Interviewer: The target is polyketide synthase Pks2 from Actinomycetes, possibly a single domain of it: MFSSSNGSGTSKFRVELNELPRDEWPARLRQLVAEQVSLILRRTVDPDRPLPEYGLDSLGALELRTRIETETGIRLAPKNVSATVRGLADHLYEQLAPDDAPAAALSSQ

The starting design is a 93-residue minibinder: QRLLFVRGSVTGKLSKKQAIKLAKKMAKEAIKKNPSLAKGEARVDVAKEPEDDENYLSGILNAETLEFDYESYSSKESLPPGKYNFVLMFNLQ

Folding the sequences together gives this model.
């Protein structure tokens, strides 16, 4: 999970995710991201509002990426992640199920 | 819940060696307050504000030996002047 050396096992979250129907994955990923954000900001946020508007600074953003990578095993580059809960969750879904994207959304990648 | 985060920042020019030295100091201070942390590892993430993919370090710090191993995404040997954020994550399991 920390890159190669920490990613040898399946995380608890990934086990839980794999037990869900695929069409429930987007909602579960949004829930995960929202939970991690609330641990940092100590509040519930609008999933479509940019996190910096809630006061998430660069240190908090780094912590968020560390938390999400640890929970999911998915690497996040600093610059290719949306600044919203929904955007980050959608990015995670695209990493996990790139071939399952709806036809209407397929051309965006 | 099972994770302990230690956070810090510095401002200035930062070499990889200086970043590792500061991360080790942060880990030592955390272990002094909670000796059980010495039995595991810490993930270390260092990033410049504003973030970019060229000024980012990641690695694993062995908490018992304080040896550091770069994991993957390495940046330049010497990082430009700026604010650098440090996150150390210990797994308490």
């Amino acid at each position: 999970m920390f890159s190669s050396s920490n990613g040898s096992g399946t995380s608890k979250f990934r086990v839980e995710l794999n037990e869900l129907p695929r069409d429930e994955w987007p909602a579960r990923l949004r829930q995960l991201v929202a939970e991690q954000v609330s641990l940092i900001l100590r509040r519930t946020v609008d999933p479509d509002r940019p996190l910096p508007e809630y006061g998430l600074d660069s240190l908090g953003a780094l912590e968020l990426r560390t938390r999400i990578e640890t929970e999911t095993g998915i690497r996040l580059a600093p610059k290719n992640v949306s600044a919203t809960v929904r955007g980050l969750a959608d990015h995670l879904y695209e990493q996990l199920a790139p071939d399952d994207a709806p036809a209407a959304a397929l051309s965006s990648q | 819940q099972r994770l302990l985060f230690v956070r810090g920042s510095v401002t200035g020019k930062l070499s990889k060696k200086q970043a590792i030295k500061l991360a080790k100091k942060m880990a030592k201070e955390a272990i002094k307050k909670n000796p059980s942390l010495a039995k595991g590892e810490a993930r270390v993430d260092v990033a410049k504000e504003p973030e970019d993919d060229e000024n980012y370090l990641s690695g694993i710090l062995n908490a018992e030996t304080l040896e550091f191993d770069y994991e993957s995404y390495s940046s330049k040997e010497s990082l430009p002047p700026g604010k650098y954020n440090f996150v150390l994550m210990f797994n308490l399991q």

Where do they meet?

Designer: The binder's strands lie across a mostly helical site. Binder Phe5, Ala47, Val87 and Met89 cover the stretch from target Leu62 to Thr70, while binder Arg7 and Arg43 form salt bridges with target Glu63 and Glu69, respectively. All structures and outcomes here are computed, not measured.

Interviewer: The first step changes the binder's arginine 7 to valine, aspartate 45 to tyrosine, glutamate 49 to threonine and isoleucine 60 to glutamine. What happens?

Designer: It ranks far worse than the start, with no reliable placement on the target. Valine cannot keep the salt bridge to target Glu63, and binder Asp45 and Glu49 supplied hydrogen bonds to target Thr66 and Ser58. Removing these polar partners together may be the cause.

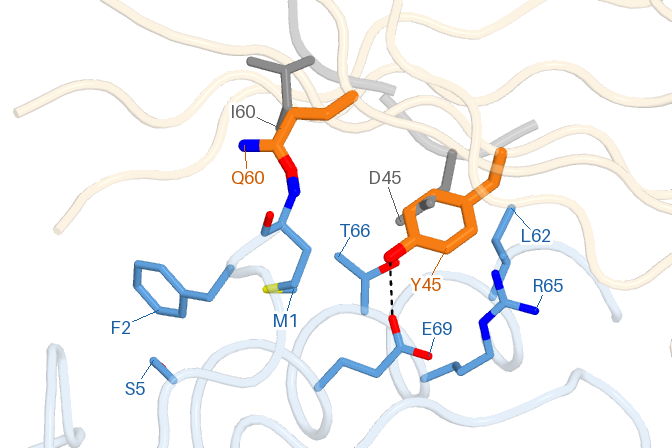
Aspartate 45 to tyrosine and isoleucine 60 to glutamine, with old side chains gray, new ones orange and target residues, including Phe2 and Thr66, blue. In every panel, a dashed line is a polar contact in that particular model; the description keeps to bonds found in a majority of the models.

Interviewer: What about leucine 3 to asparagine, arginine 43 to leucine, tyrosine 56 to tryptophan and methionine 89 to threonine?

Designer: That scores far below the start, and its pose is uncertain. Leucine lacks the charge that pairs binder Arg43 with target Glu69, and threonine has less reach than methionine toward target Thr66 and Thr70. Either could matter.

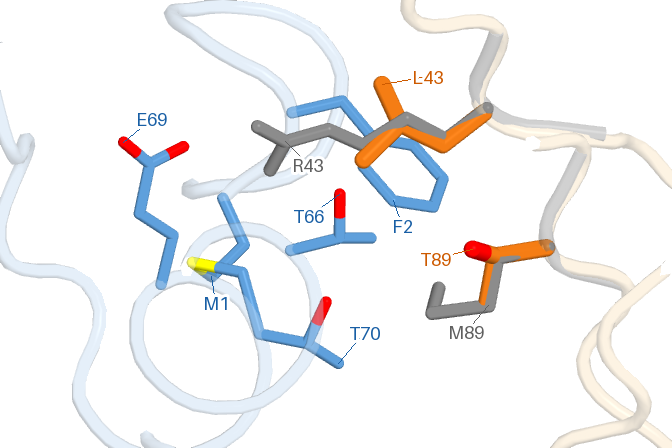
Arginine 43 to leucine and methionine 89 to threonine, overlaid on the earlier pose beside target Thr66, Glu69 and Thr70.

Interviewer: And arginine 7 to aspartate, aspartate 45 to serine, aspartate 53 to glutamate and methionine 89 to valine?

Designer: It also ranks far worse, without a trustworthy pose. An acid at binder position 7 would face target Glu63, plausibly turning attraction into repulsion, though the other replacements may contribute.

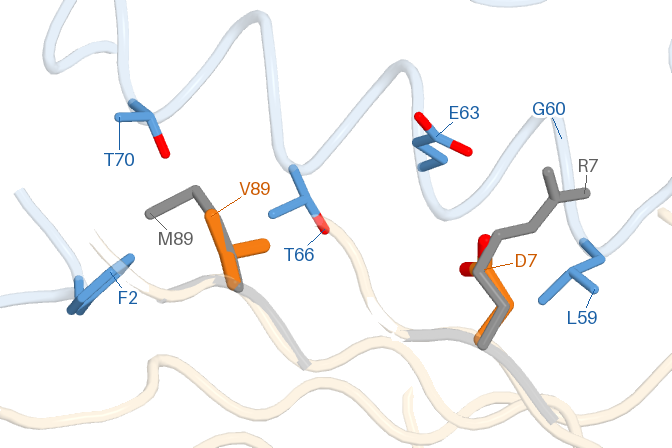
Arginine 7 to aspartate and methionine 89 to valine, overlaid on the earlier pose near target Glu63, Thr66 and Thr70.

Interviewer: Next come leucine 22 to isoleucine, glutamate 51 to leucine, lysine 83 to arginine and asparagine 91 to glutamate.

Designer: The modelled interface improves, and all four replacements enter the running best. Only loop position 51 touches the target. Its glutamate paired with target Arg65 and touched Pro78; leucine lies against target Ala61, Arg65 and Pro78, whose hydrocarbon surfaces probably suit it. Binder Asp53 takes over the salt bridge, although hydrogen bonds to target Ser58 disappear.

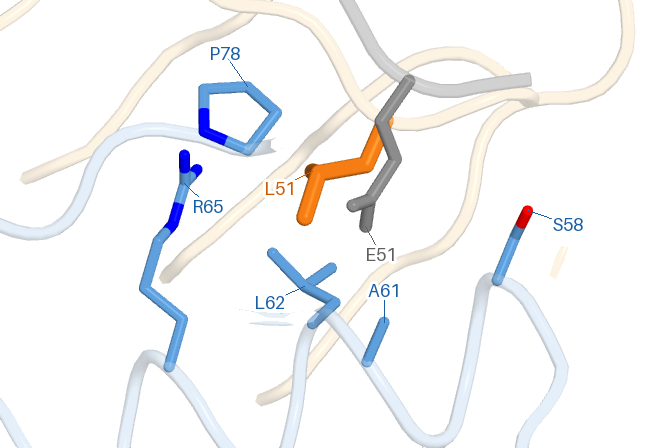
Glutamate 51 to leucine, with target Ala61, Arg65 and Pro78.

Interviewer: How do asparagine 85 to valine and methionine 89 to glutamine fare?

Designer: Together they score far below the running best. Binder Asn85 touched target Leu59; valine adds target Ser58 and Leu62, but the pose shifts and binder position 89 loses target Thr70. The rearrangement may cost more than the added packing gives.

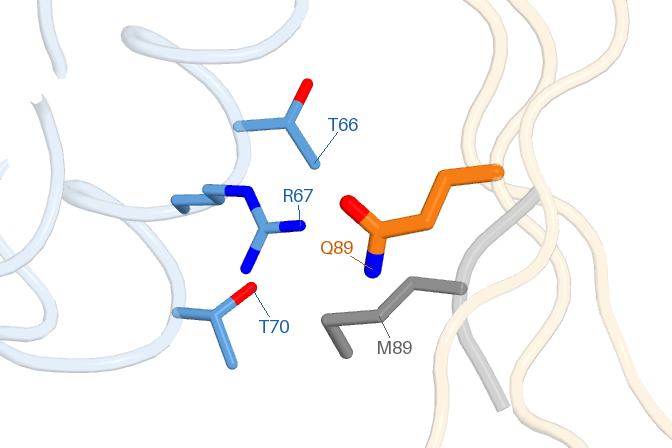
Methionine 89 to glutamine, with target Thr66, Arg67 and Thr70.

Interviewer: What of arginine 2 to tyrosine, phenylalanine 5 to leucine, aspartate 45 to isoleucine and serine 72 to glutamate?

Designer: The design ranks far worse and has no dependable pose. Leucine may not match the coverage of binder Phe5's ring over target Glu63, Thr66 and Arg67, and isoleucine's side chain cannot hydrogen-bond to target Thr66 as aspartate does.

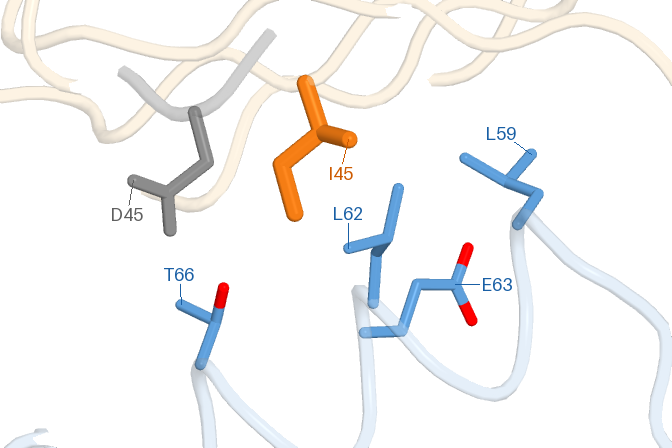
Aspartate 45 to isoleucine, with target Leu62, Glu63 and Thr66.

Interviewer: And glutamine 1 to aspartate with glutamate 49 to glutamine?

Designer: The modelled interface deteriorates. These loop positions explain little: residue 1 has no stable contact either way, and residue 49 still rests on target Ser58. Elsewhere, binder Leu51 and Asp53 lose their interactions with target Arg65, which may contribute.

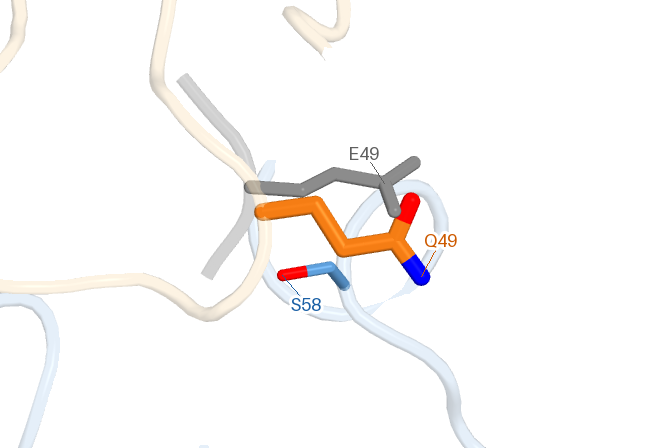
Glutamate 49 to glutamine, beside target Ser58.

Interviewer: The next step combines leucine 3 to histidine with methionine 89 to glutamine.

Designer: It ranks better, and both replacements are carried forward. On the fifth strand, binder Gln89 keeps methionine's packing against target Thr66 and Thr70 and adds a hydrogen bond to the latter. Binder His3 grazes target Thr70 and Glu71, where leucine had no lasting contact. An amide plausibly suits these threonines, but the same glutamine made no such bond alongside binder Val85, so context seems to matter.

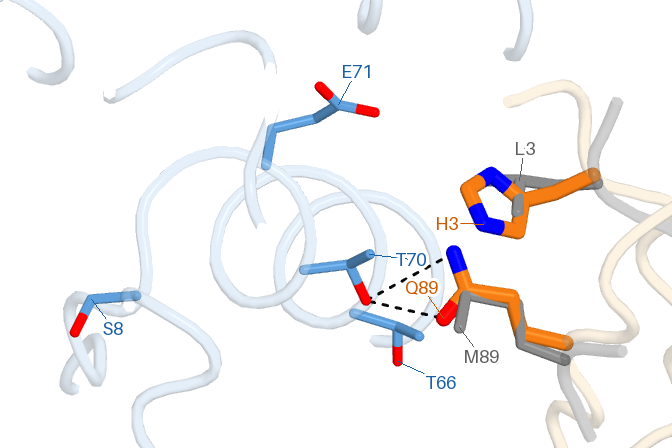
Methionine 89 to glutamine and leucine 3 to histidine, with target Thr66, Thr70 and Glu71.

Interviewer: What follows from histidine 3 to tyrosine, aspartate 52 to glutamate, glutamate 71 to asparagine and glutamine 89 to tyrosine?

Designer: The modelled interface deteriorates sharply. Binder Tyr89 reaches further, to target Phe2 and Arg67, but lacks the hydrogen bond to target Thr70. Binder Glu52 gains a backbone hydrogen bond with target Arg65 while binder Asp53 loses its salt bridge. Extra bulk apparently does not compensate.

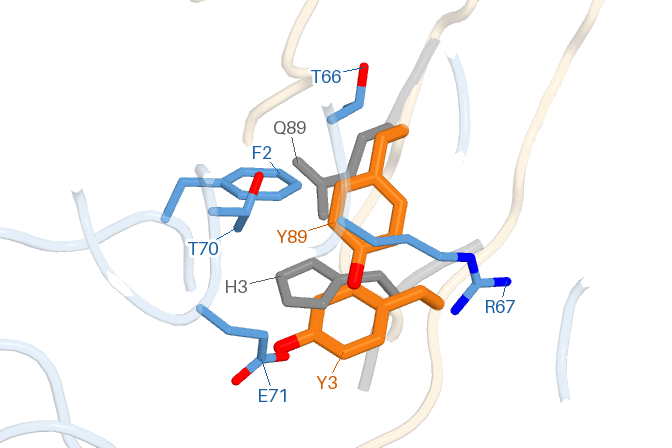
Glutamine 89 to tyrosine and histidine 3 to tyrosine, with target Thr66, Arg67, Thr70 and Glu71.

Interviewer: How about glutamate 71 to serine and serine 72 to glutamate?

Designer: They rank about level with the running best, which stays. On the fourth strand, binder Glu72 gains salt bridges with target Arg65 and Arg75. However, binder position 71 leaves target Ser4, and binder Leu51 and Asp53 release target Arg65, so gains and losses may cancel.

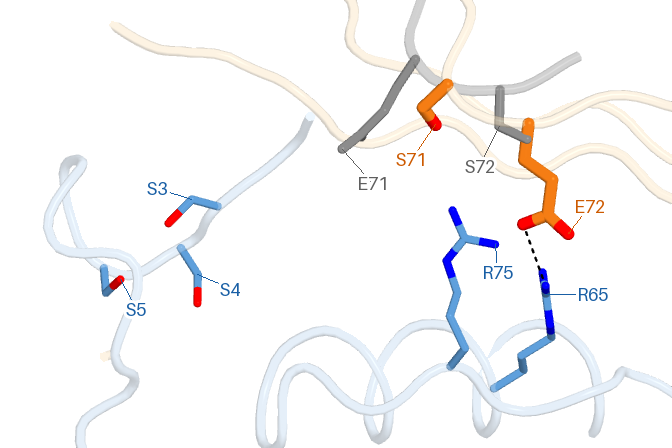
Serine 72 to glutamate and glutamate 71 to serine, with target Ser4, Arg65 and Arg75.

Interviewer: Then histidine 3 to leucine, glutamate 41 to serine, serine 72 to aspartate and glutamine 89 to serine?

Designer: That scores far below the running best. Binder Leu3 settles against target Arg67 and Thr70, but binder Ser89 only brushes target Thr66, probably being too short to reproduce glutamine's bond to target Thr70. Binder Leu51 also loses packing.

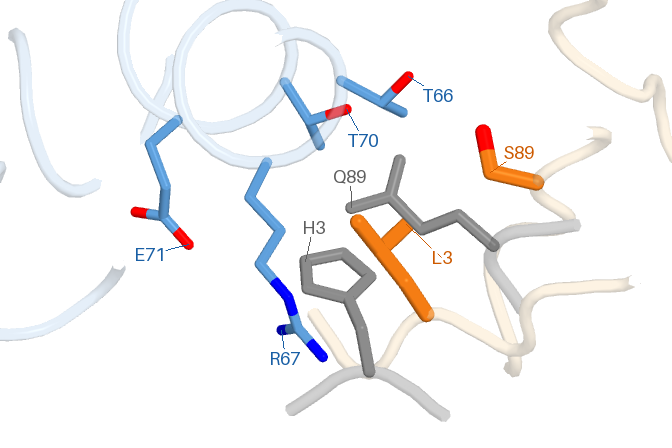
Histidine 3 to leucine and glutamine 89 to serine, with target Thr66, Arg67 and Thr70.

Interviewer: And just histidine 3 to leucine with glutamate 41 to serine?

Designer: This too ranks far worse, so the previous loss cannot be pinned on position 89. Histidine's light touch on target Thr70 and Glu71 vanishes, as do loop contacts with target Arg65, while binder position 41 remains without a stable partner. The contacts do not readily explain so large a drop.

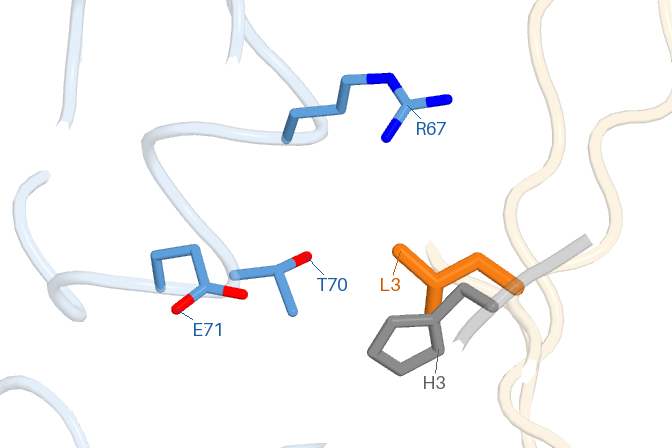
Histidine 3 to leucine, with target Arg67, Thr70 and Glu71.

Interviewer: Consider phenylalanine 5 to tyrosine, arginine 7 to leucine, aspartate 45 to glycine and alanine 47 to glutamate.

Designer: The modelled interface deteriorates, and the binder shifts. Its Tyr5 adds contact with target Thr66, and its Glu47 pairs with target Arg65. But leucine gives up the salt bridge to target Glu63, and glycine abandons target Leu62 and Thr66. Those central losses probably outweigh the gains.

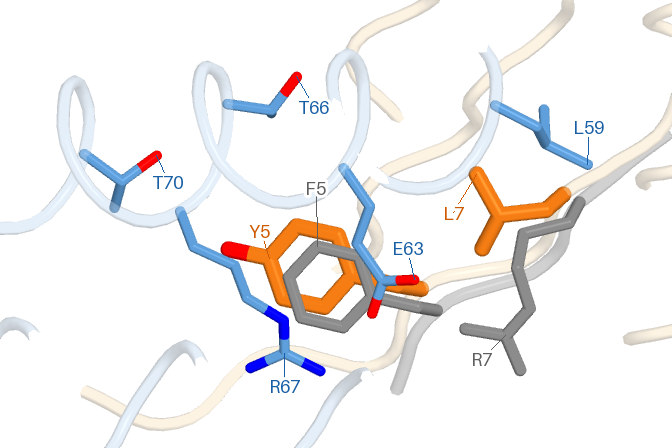
Phenylalanine 5 to tyrosine and arginine 7 to leucine, with target Leu59, Glu63 and Arg67.

Interviewer: What do aspartate 45 to methionine and valine 87 to glutamine do?

Designer: They rank far worse. Binder Val87 sat against target Leu62, Glu63 and Thr66; glutamine meets target Leu59 instead, in a displaced pose. Methionine keeps target Leu62 but drops the hydrogen bond to target Thr66. This central patch may need compact side chains.

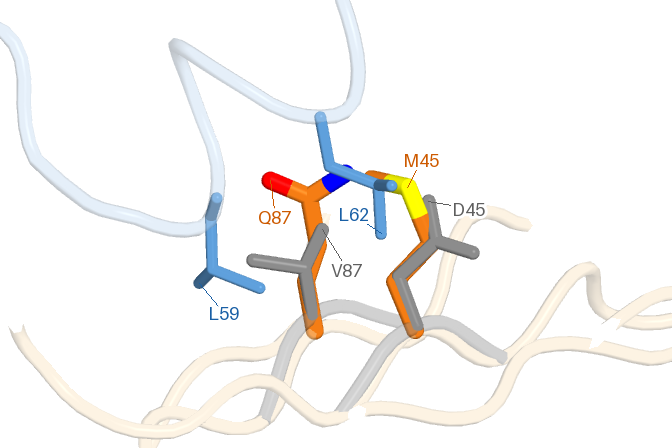
Valine 87 to glutamine and aspartate 45 to methionine near target Leu59 and Leu62, with the old binder overlaid on the new pose.

Interviewer: And arginine 7 to tyrosine with aspartate 53 to tryptophan?

Designer: The pair scores far below the running best. Tryptophan spreads over target Ala61, Pro78 and Lys79, but tyrosine hardly reaches target Leu59 and the binder moves. Both original salt bridges, to target Glu63 and Arg65, are gone, suggesting that they help position the sheet.

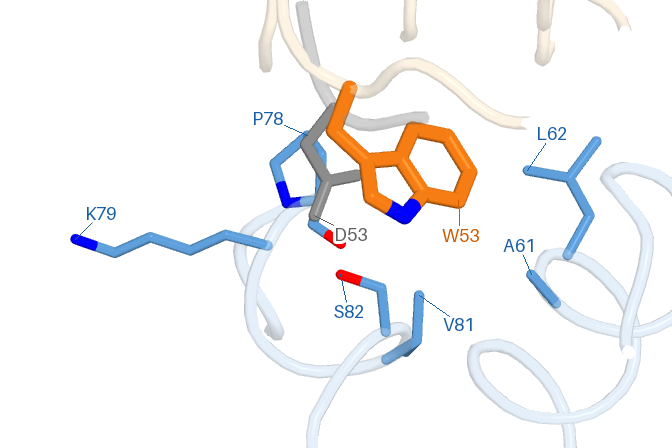
Aspartate 53 to tryptophan near target Ala61, Pro78 and Lys79, with the old binder overlaid on the new pose.

Interviewer: Next are arginine 43 to histidine, glutamate 49 to glutamine, isoleucine 60 to asparagine and glutamine 89 to histidine.

Designer: The result ranks far worse and cannot be placed reliably. Histidine is shorter than arginine and mostly neutral, so it is probably a poor partner for target Glu69. At binder position 89, its ring may not reproduce the bond to target Thr70.

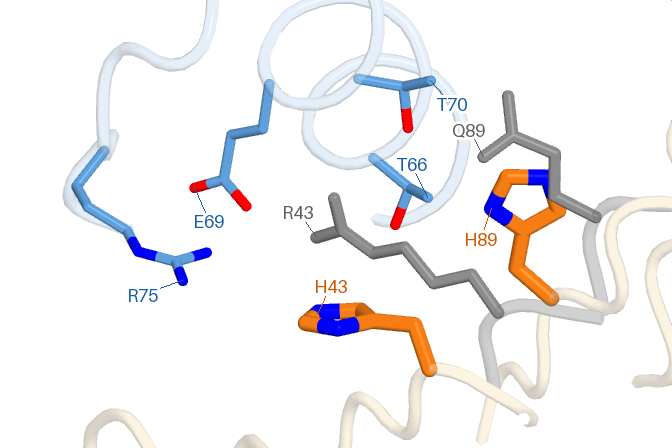
Arginine 43 to histidine and glutamine 89 to histidine, with target Thr66, Glu69 and Thr70.

Interviewer: What about histidine 3 to arginine and glutamine 89 to valine?

Designer: The modelled interface deteriorates. Binder Arg3 gains a salt bridge with target Glu71, but valine only skims target Thr66 and has no side-chain group to bond with target Thr70. The new charge pair seems insufficient compensation.

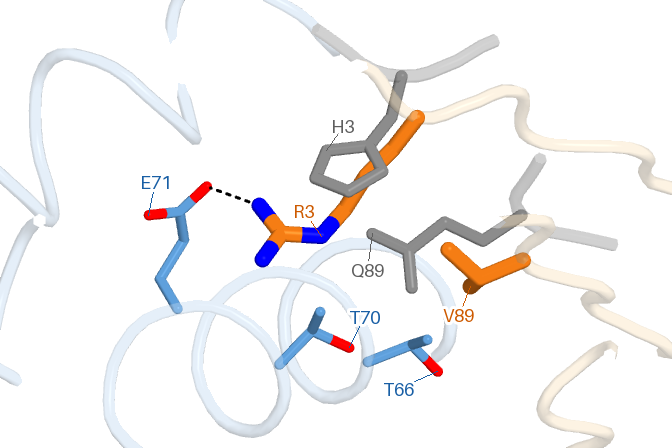
Glutamine 89 to valine and histidine 3 to arginine, with target Thr66, Thr70 and Glu71.

Interviewer: And serine 72 to aspartate with glutamine 89 to methionine?

Designer: That scores below the running best, although binder Asp72 gains a salt bridge to target Arg75. Methionine still covers target Thr66 and Thr70, without the hydrogen bond. This supports a role for glutamine's amide, though the step does not isolate it.

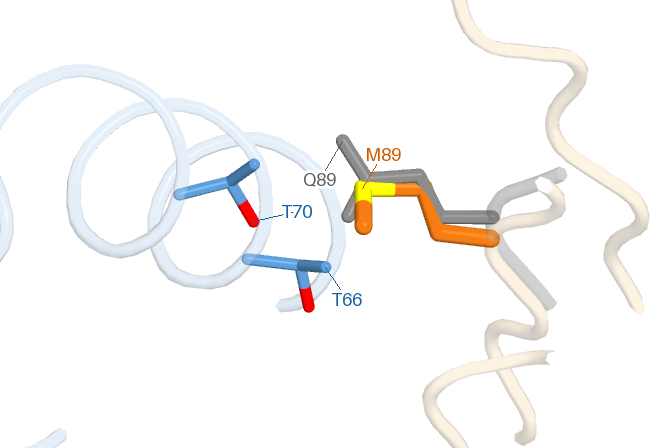
Glutamine 89 to methionine, with target Thr66 and Thr70.

Interviewer: How do glutamate 41 to aspartate and aspartate 53 to threonine fare?

Designer: They rank far worse, leaving the pose unresolved. Threonine lacks the charge that pairs binder Asp53 with target Arg65, a plausible cause. Binder Glu41 has no stable target contact, yet every step replacing it fares badly, so it may matter too.

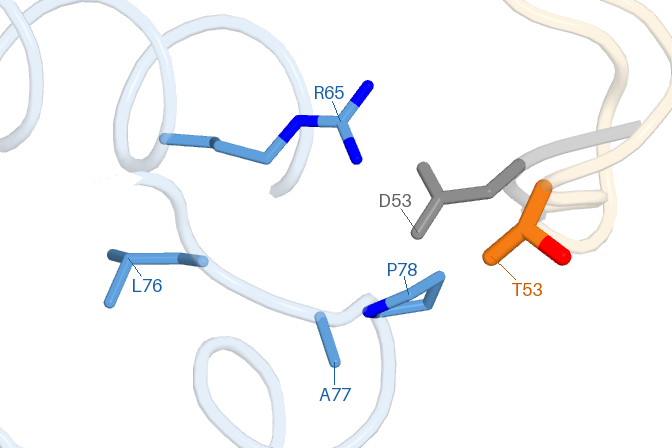
Aspartate 53 to threonine, overlaid on the earlier pose near target Arg65 and Pro78.

Interviewer: Which design is best overall?

Designer: The one from step eight, which ranks far better than the start and has a confidently predicted interface. It carries leucine 3 to histidine, leucine 22 to isoleucine, glutamate 51 to leucine, lysine 83 to arginine, methionine 89 to glutamine and asparagine 91 to glutamate.

Its sequence is: QRHLFVRGSVTGKLSKKQAIKIAKKMAKEAIKKNPSLAKGEARVDVAKEPLDDENYLSGILNAETLEFDYESYSSKESLPPGRYNFVLQFELQ

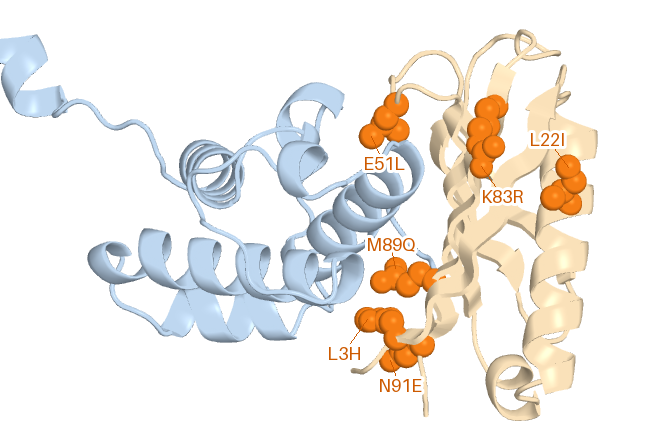
The whole final complex, with the target pale blue, the binder pale orange and side chains that differ from the start as orange spheres.

Interviewer: So what does this target want from a binder?

Designer: The predictions favor a compact centre, with binder Ala47 and Val87 against target Leu62 and binder Asp45 hydrogen-bonded to target Thr66. Around it, they favor binder Phe5's ring over target Glu63 and Arg67, and arginines at binder positions 7 and 43 for target Glu63 and Glu69.

At one end, they favor a hydrophobic binder Leu51 against target Ala61 and Pro78, with acidic binder Asp53 pairing with target Arg65. At the other, they favor a long, polar binder Gln89 reaching target Thr70, accompanied by binder His3.

They disfavor removing those charge pairs, lengthening the central side chains, putting short or aromatic residues at position 89, and gaining peripheral contacts at the cost of the pose. Because every step combines replacements, each single-position preference remains an inference.